The target was ferredoxin from Hahella.

Target sequence: MGTINVKDLQGAEVKVQAVEGYSLMELLRDNGFEMAAICGGACICGTCHVYVRGENARHLPEPAYDEAELLETKPDYIEGVSRLACQINYAEELDGLTLELTEDN

Starting minibinder sequence: SAFYEKPIPMPANPTKRDLEMVFRYWQMAERFIVTDKRQIAQARKAGNKRRAAFWEEMLEDDLAAREFHRVNYYRALAILLANQ

Here is the predicted structure of the unmutated complex.
């Protein structure tokens, strides 16, 4: 169990508790962040687009082909930083990760 | 909500991985429904109509997603069991 830092569109940061076995999208919605997640995490809508930052982001695997392809359609895509929150499961090595919300949410 | 009106197709020959993935999607929808209801209640108590409307729409979408994934889970399971 650890924490992640969530930075909203206004730049405010909030620490949320993180639990292994849950996707970052699940953690965000459980903490009241307005994330549409229209496809329910099936990696087809992209409404869970976030920027992942922080030293521990280095532990993230590269996005899979389907995720990368969808991310690249986003007008605010940032290579190496843009991820779909539904495709990242929290693990202890991600403790302290920063998620920045995007306009896509 | 239009996305949930057109079901995502289940492959004709689903794999064990397909079954596991659709089960995860189903369980995620179940968790979202719990969150949606909590957020609606909190927004209504606070008098925040915009926020309540957002989560009410999410609840409607998540209920549809739960049903969609639940049906696909059992459909895939039946095919896999029949092919053993």
């Amino acid at each position: 169990m650890g924490t992640i830092n969530v930075k909203d569109l206004q730049g405010a940061e909030v620490k949320v508790q993180a639990v292994e076995g849950y996707s970052l999208m699940e953690l965000l919605r459980d903490n009241g962040f307005e994330m549409a997640a229209i496809c329910g995490g099936a990696c087809i809508c992209g409404t869970c687009h976030v920027y992942v930052r922080g030293e521990n982001a280095r532990h993230l695997p590269e996005p899979a082909y389907d995720e990368a392809e969808l991310l690249e359609t986003k007008p605010d895509y940032i290579e190496g930083v843009s991820r779909l929150a539904c495709q990242i499961n929290y693990a202890e090595e991600l403790d302290g990760l920063t998620l920045e919300l995007t306009e896509d949410n | 909500s239009a996305f949930y009106e057109k079901p995502i197709p289940m492959p004709a020959n689903p794999t064990k991985r397909d079954l596991e993935m659709v089960f995860r999607y189903w369980q995620m929808a179940e968790r979202f429904i719990v969150t949606d209801k909590r957020q609606i209640a909190q927004a209504r108590k606070a008098g925040n109509k915009r926020r309540a409307a957002f989560w009410e729409e999410m609840l409607e979408d998540d209920l549809a997603a739960r049903e969609f994934h639940r049906v696909n889970y059992y459909r895939a399971l039946a095919i896999l069991l029949a092919n053993q």

Every structure and binding outcome here came from computation, not from experiment.

Round 1 made D61N in the binder's second helix, where D61 had no steady contact with the target. The predicted effect on the binder's hold: tighter. N61 grazed target I38, and binder I8 gained packing on target A42. Removing a negative charge beside this target loop may have helped. The variant became the incumbent.

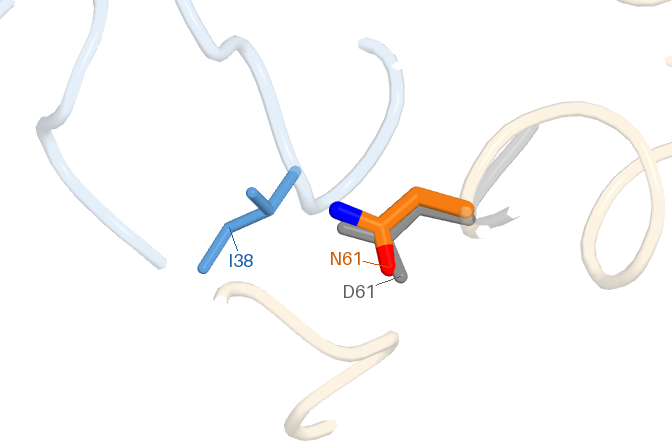
D61N beside target I38, with the old side chain in gray, the new one in orange and the target in blue. Throughout, dashed lines are the polar contacts of just the one model drawn; some don't hold up in repeat predictions, and the text doesn't count them.

Round 2 combined F54Y and W55L in helix 2. F54 had packed on target E34, and W55 on target R29, G32, F33 and E34. Binding-wise, the variant was predicted to be severely impaired. It could not be placed reliably on the target, so contacts offered no way to apportion blame. The pair was dropped.

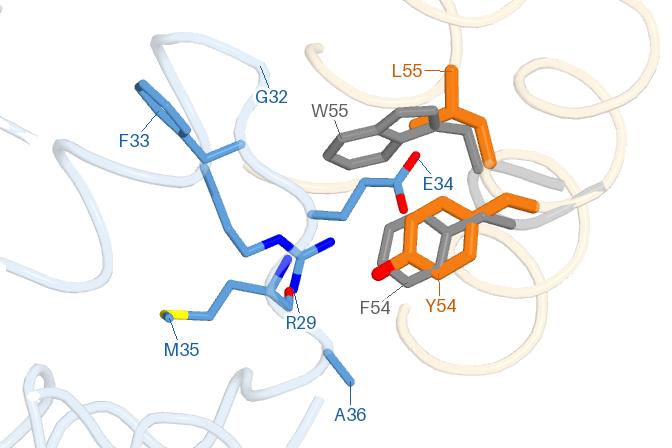
F54Y and W55L with target R29 and G32 through A36.

Round 3 tried W55L alone, replacing the ring that lay across target R29 and G32 through E34. The modelled binder ended up binding worse. L55 made no steady contact, suggesting that leucine was too small to reach the surface the flat indole had covered. W55 stayed.

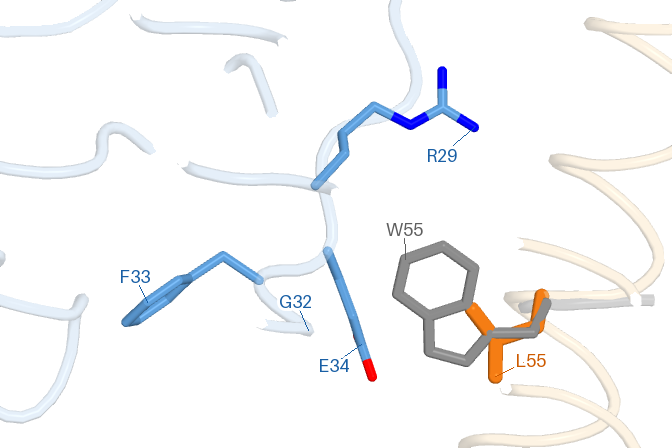
W55L with target R29, G32, F33 and E34.

Round 4 made R31N and D36Y in helix 1, where R31 had formed a salt bridge with target E26, and D36 another with target R29. Given these substitutions, the variant was expected to fall far short of the incumbent in binding. No dependable pose emerged. Losing two charge pairs at once was a plausible cause, and neither substitution was kept.

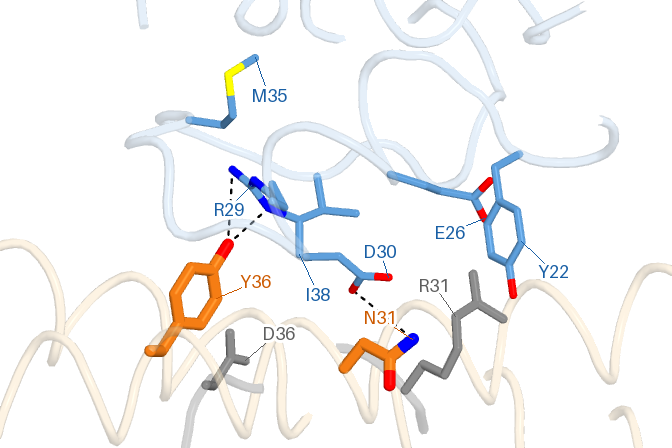
R31N and D36Y among target residues including E26, R29 and D30.

Round 5 made M28R in helix 1, where methionine had rested against target E26 and G40. The computed hold on the target was tighter. R28 still packed on target E26, now with a salt bridge, and hydrogen-bonded to the backbone of target G40. Binder T35 also gained a hydrogen bond to target D30. Arginine probably suited the site because its long stem preserved packing while its charged tip found polar partners. M28R was carried forward.

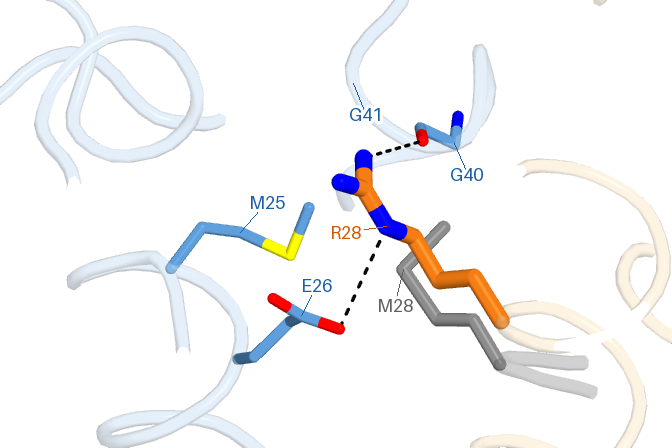
M28R with target M25, E26, G40 and G41.

Round 6 made K6R in the binder's N-terminal loop, where lysine had only brushed target I44. Predicted binding was essentially unchanged. R6 touched I44 just as lightly, so exchanging one long cation for another apparently offered little. The incumbent stood.

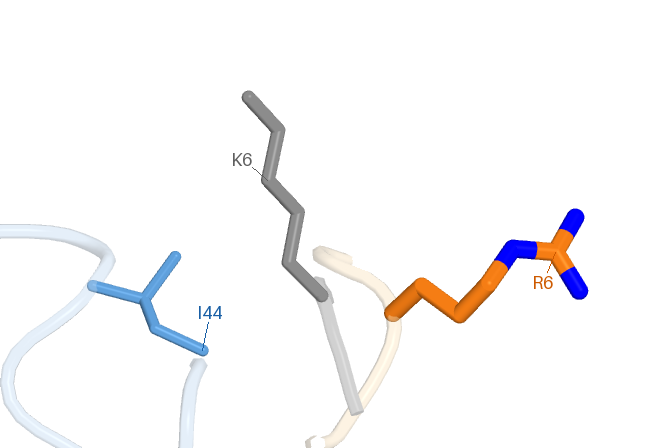
K6R near target I44.

Round 7 made E5G in the same loop, where E5 had marginal contact with target I38. In the prediction, the binder ended up binding about as well as before. G5 had no steady contact, which suggested that the glutamate had contributed little. The substitution was not adopted.

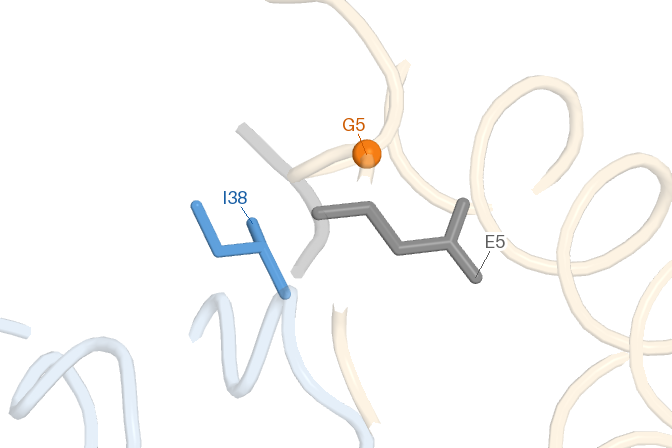
E5G near target I38.

Round 8 paired D36L with R51Q. D36 had bridged to target R29, while R51, in helix 2, had bridged to target E34 and hydrogen-bonded to the backbone of target G32. The variant was expected to bind far more weakly than the incumbent. Its position on the target was uncertain. Neutralizing two charged anchors was the likely reason, though their shares could not be separated. Both original residues stayed.

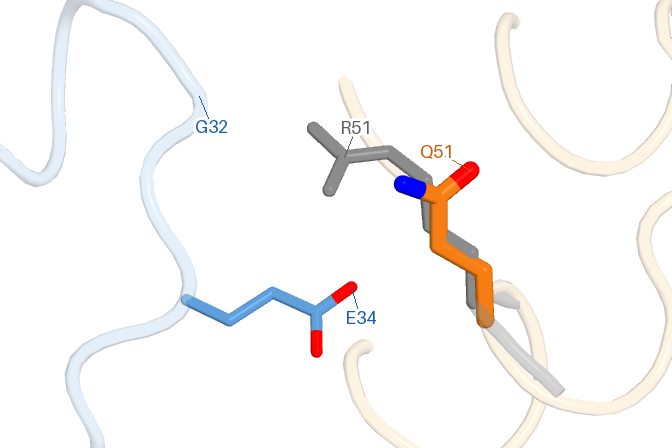
R51Q with target G32 and E34, the variant overlaid on the earlier design's pose.

Round 9 made Y25I and T35A in helix 1. Y25 had skimmed target G40, G41 and A42, and T35 had hydrogen-bonded to target D30. The predicted effect on the hold: much looser. Neither new residue kept a steady contact. Isoleucine presumably lacked the ring's reach, and alanine had no hydroxyl to offer, but either loss could have dominated. The pair was discarded.

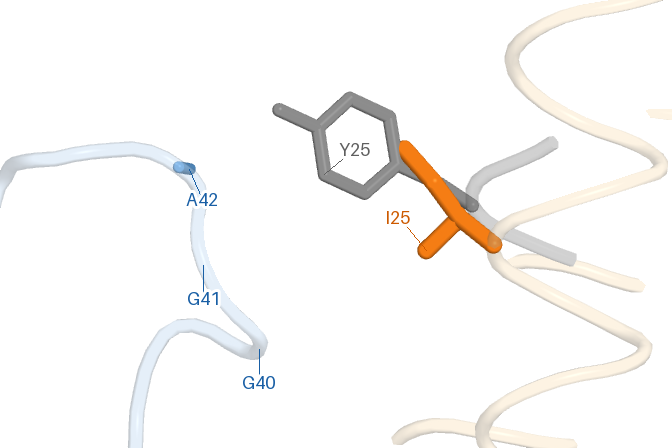
Y25I with target G40, G41 and A42.

Round 10 made D36P alone, replacing a salt-bridge partner of target R29. Modelled binding was heavily impaired, and no trustworthy pose was found. Proline removed the charge but also tends to disrupt helices, so the result could not be assigned to the salt bridge alone. D36 stayed.

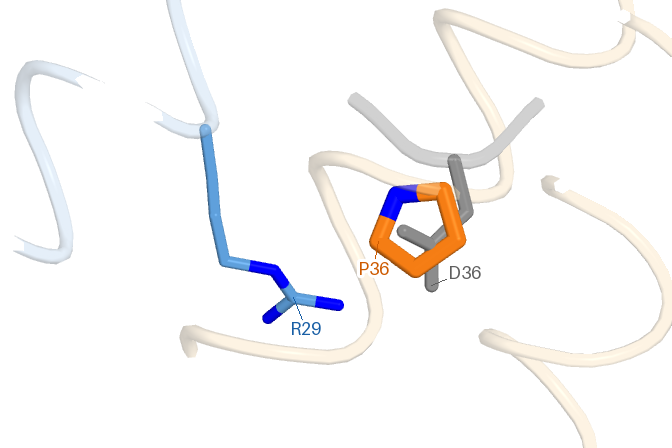
D36P with target R29.

Round 11 made R31W and R38W in helix 1. R31 had paired with target E26, and R38 had hydrogen-bonded to the backbone of target D30. The modelled binder ended up binding worse. W31 packed on and hydrogen-bonded to target D30, W38 had no steady partner, and binder T35 lost its bond to D30. Binder R28 gained packing on target M25, but the additions seemingly did not repay the lost polar contacts. The incumbent was retained.

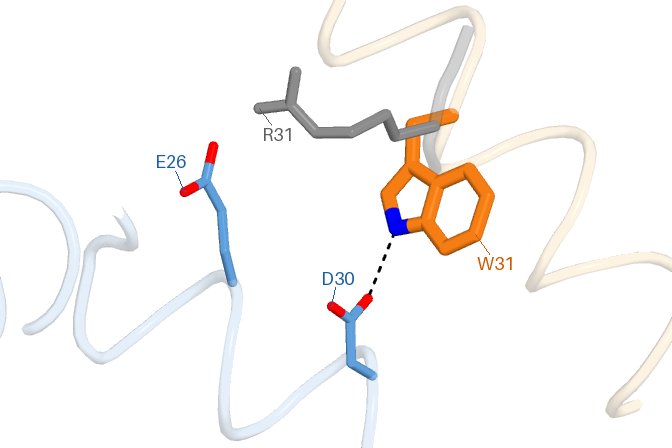
R31W with target E26 and D30.

Round 12 combined R28M and D36K. R28 had engaged target E26 and the G40 backbone, and D36 had paired with target R29. Given both, the variant was expected to trail the incumbent by a wide margin. There was no reliable pose to inspect. The pair undid the round 5 substitution and probably set a positive charge against target R29. It was dropped.

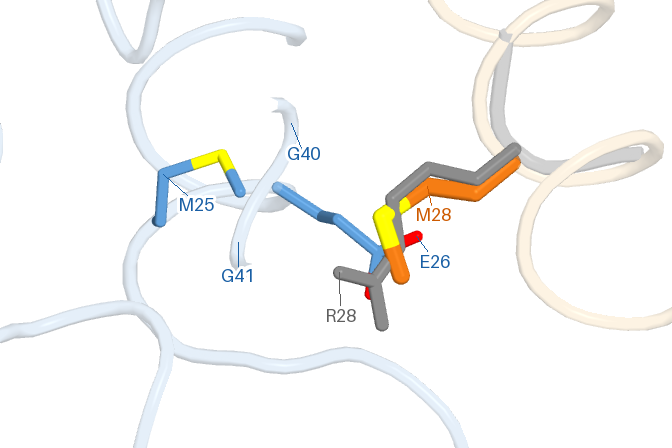
R28M with target M25, E26, G40 and G41, the variant overlaid on the earlier design's pose.

Round 13 made F32L in helix 1, where the ring had packed on M25, E26 and R29 of a target helix. The computed hold was looser. L32 retained target M25 and R29 but not E26. Binder T35, R38 and Q39 gained contacts around target R29 and D30, while binder R28 lost its bond to target G40 and binder F54 left target M35. The smaller side chain may have let the interface settle less favorably. F32 stayed.

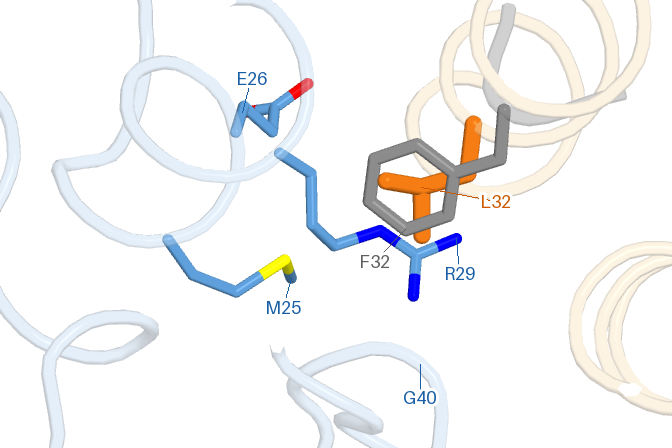
F32L with target M25, E26, R29 and G40.

Round 14 made N61F, where asparagine had lightly touched target I38. Binding-wise, the variant was predicted to be impaired. F61 packed on I38, and binder F54 gained target A36, so the contacts did not explain the decline. The substitution was rejected.

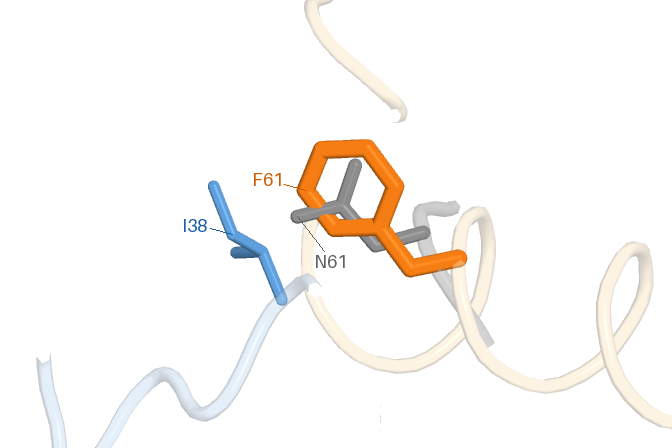
N61F beside target I38.

Round 15 made N61D, restoring the starting residue at the same light contact with target I38. The binder ended up with far worse predicted binding, although D61 packed on I38. Together with rounds 1 and 14, this suggested that the site preferred a neutral polar amide to either a negative charge or a bulky ring. N61 stayed.

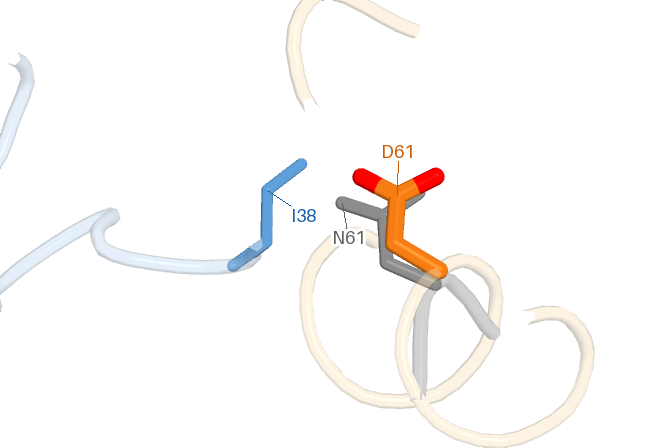
N61D beside target I38.

Round 16 made F54Y and W55F. F54 had packed on target E34 and M35, and W55 on target R29 and G32 through E34. Given the pair, the variant was expected to surpass the incumbent in binding. Both new rings packed on target E34, and Y54 hydrogen-bonded to the backbones of target M35, A36 and N105. Binder Y25 and R28 gained packing on target G40 and M25, respectively, while binder T35 lost its bond to target D30. F54Y had also appeared in round 2, so its hydroxyl may have paid off only with an aromatic neighbor at 55, though it was never tested alone. Both substitutions were carried forward.

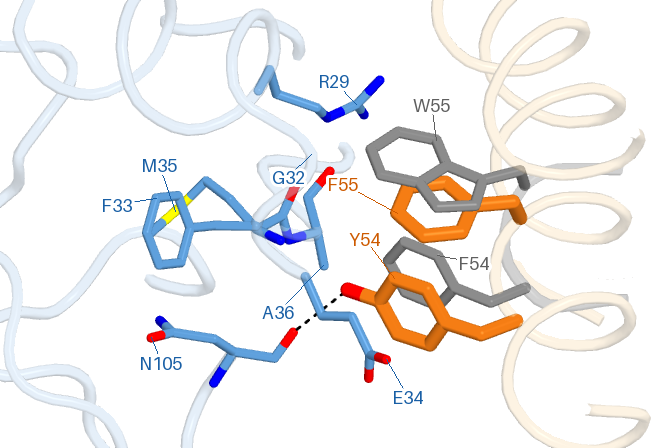
F54Y and W55F among target residues including E34, M35, A36 and N105.

Round 17 repeated K6R on the new incumbent, with K6 still just reaching target I44. The predicted hold was neither tighter nor looser. R6 made the same glancing contact, consistent with a peripheral position, and K6 stayed.

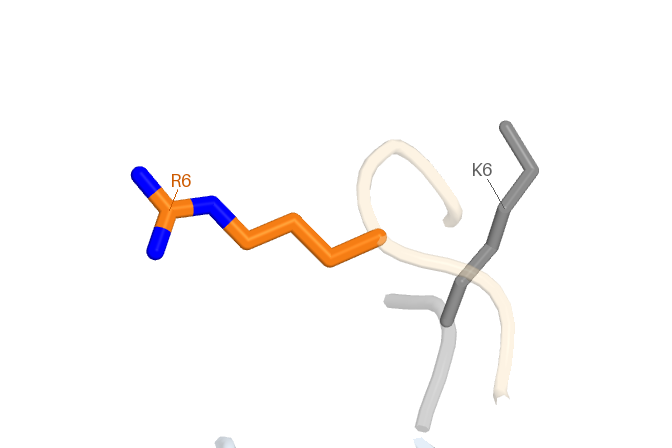
K6R, with no target residue near enough to draw.

Round 18 combined Y4F and R28Y. Y4, in the N-terminal loop, had no steady contact. R28 had packed on target M25 and E26, bridged to E26 and bonded to the target G40 backbone. Computed binding was greatly impaired. F4 remained unengaged, and Y28 kept only the packing. Binder I8 gained target I44, but binder F32 lost target E26, and binder Y25 and N61 lost hydrogen bonds to the backbones of target G41 and I38. Losing arginine's polar tip seemed the likelier cause, though it was not isolated here. Neither substitution was kept.

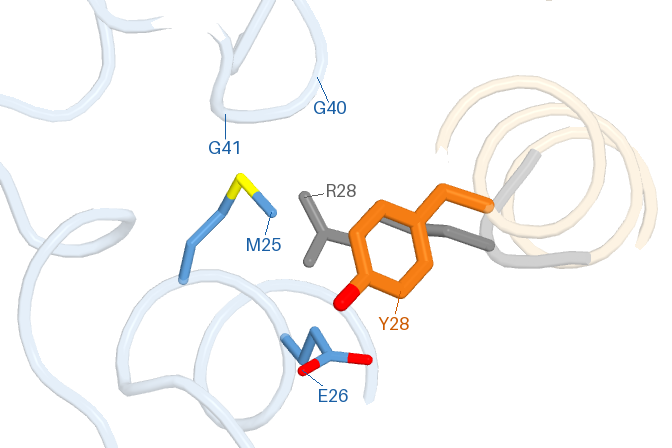
R28Y with target M25, E26, G40 and G41.

Round 19 made F3I in the N-terminal loop and M58L in helix 2. F3 had no steady contact in the incumbent, and M58 had packed on target A36. The modelled binder ended up binding better. I3 packed on target I38, C39 and I44, and L58 on target R29 and A36. Binder Y4 gained a hydrogen bond to the target I38 backbone, while binder R28 lost its packing on target M25. The branched side chains may have fitted more snugly, but neither could be credited alone. Both were kept.

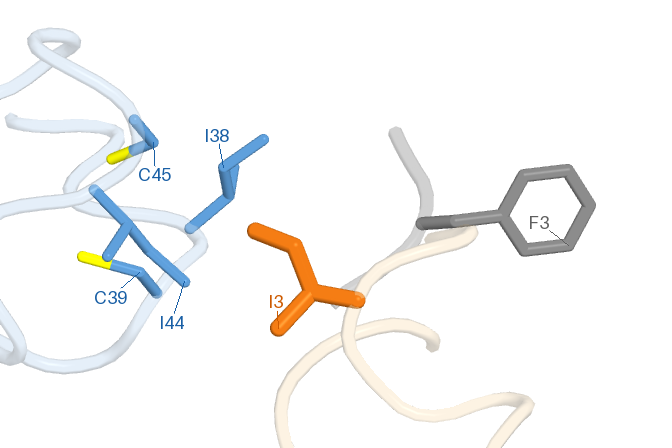
F3I with target I38, C39, I44 and C45, the earlier binder overlaid on the new pose.

The round 19 variant was the best overall. It carried F3I, M28R, F54Y, W55F, M58L and D61N, had a confidently modelled interface, and was predicted to bind far better than the starting design.

Final sequence: SAIYEKPIPMPANPTKRDLEMVFRYWQRAERFIVTDKRQIAQARKAGNKRRAAYFEELLENDLAAREFHRVNYYRALAILLANQ

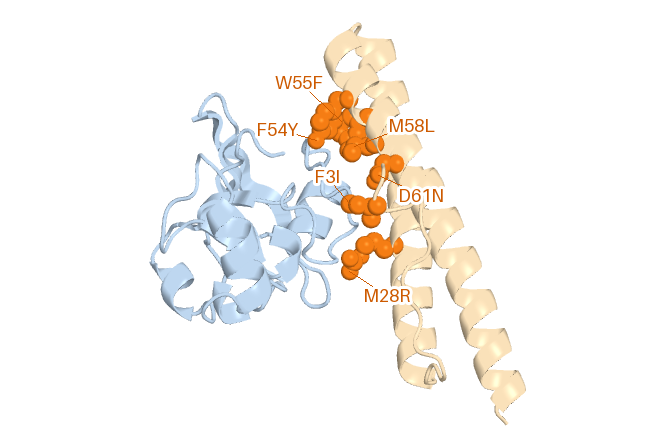
The final complex, with the target pale blue, the binder pale orange and side chains that differ from the start as orange spheres.

The predictions favored a binder that matched this target's charges: arginines at 28 and 31 facing target E26, arginines at 50 and 51 facing target E34, and aspartates at 36 and 62 facing target R29. For packing, they favored phenylalanine at binder position 32 against the target helix, aromatic rings at 54 and 55 against target E34 and, as a pair, branched hydrophobic residues at 3 and 58. Backbone in the target's loops was met by hydrogen bonds from binder Y4, Y25, R28, R51, Y54 and N61. The tested substitutions at binder positions 5 and 6 mattered little.

The predictions disfavored leucine at binder positions 32 or 55, aspartate or phenylalanine at 61, and proline at 36. On the less direct evidence of paired substitutions, they also argued against other replacements of binder D36, against giving up R28 or R31, and against shrinking Y25 and T35 together.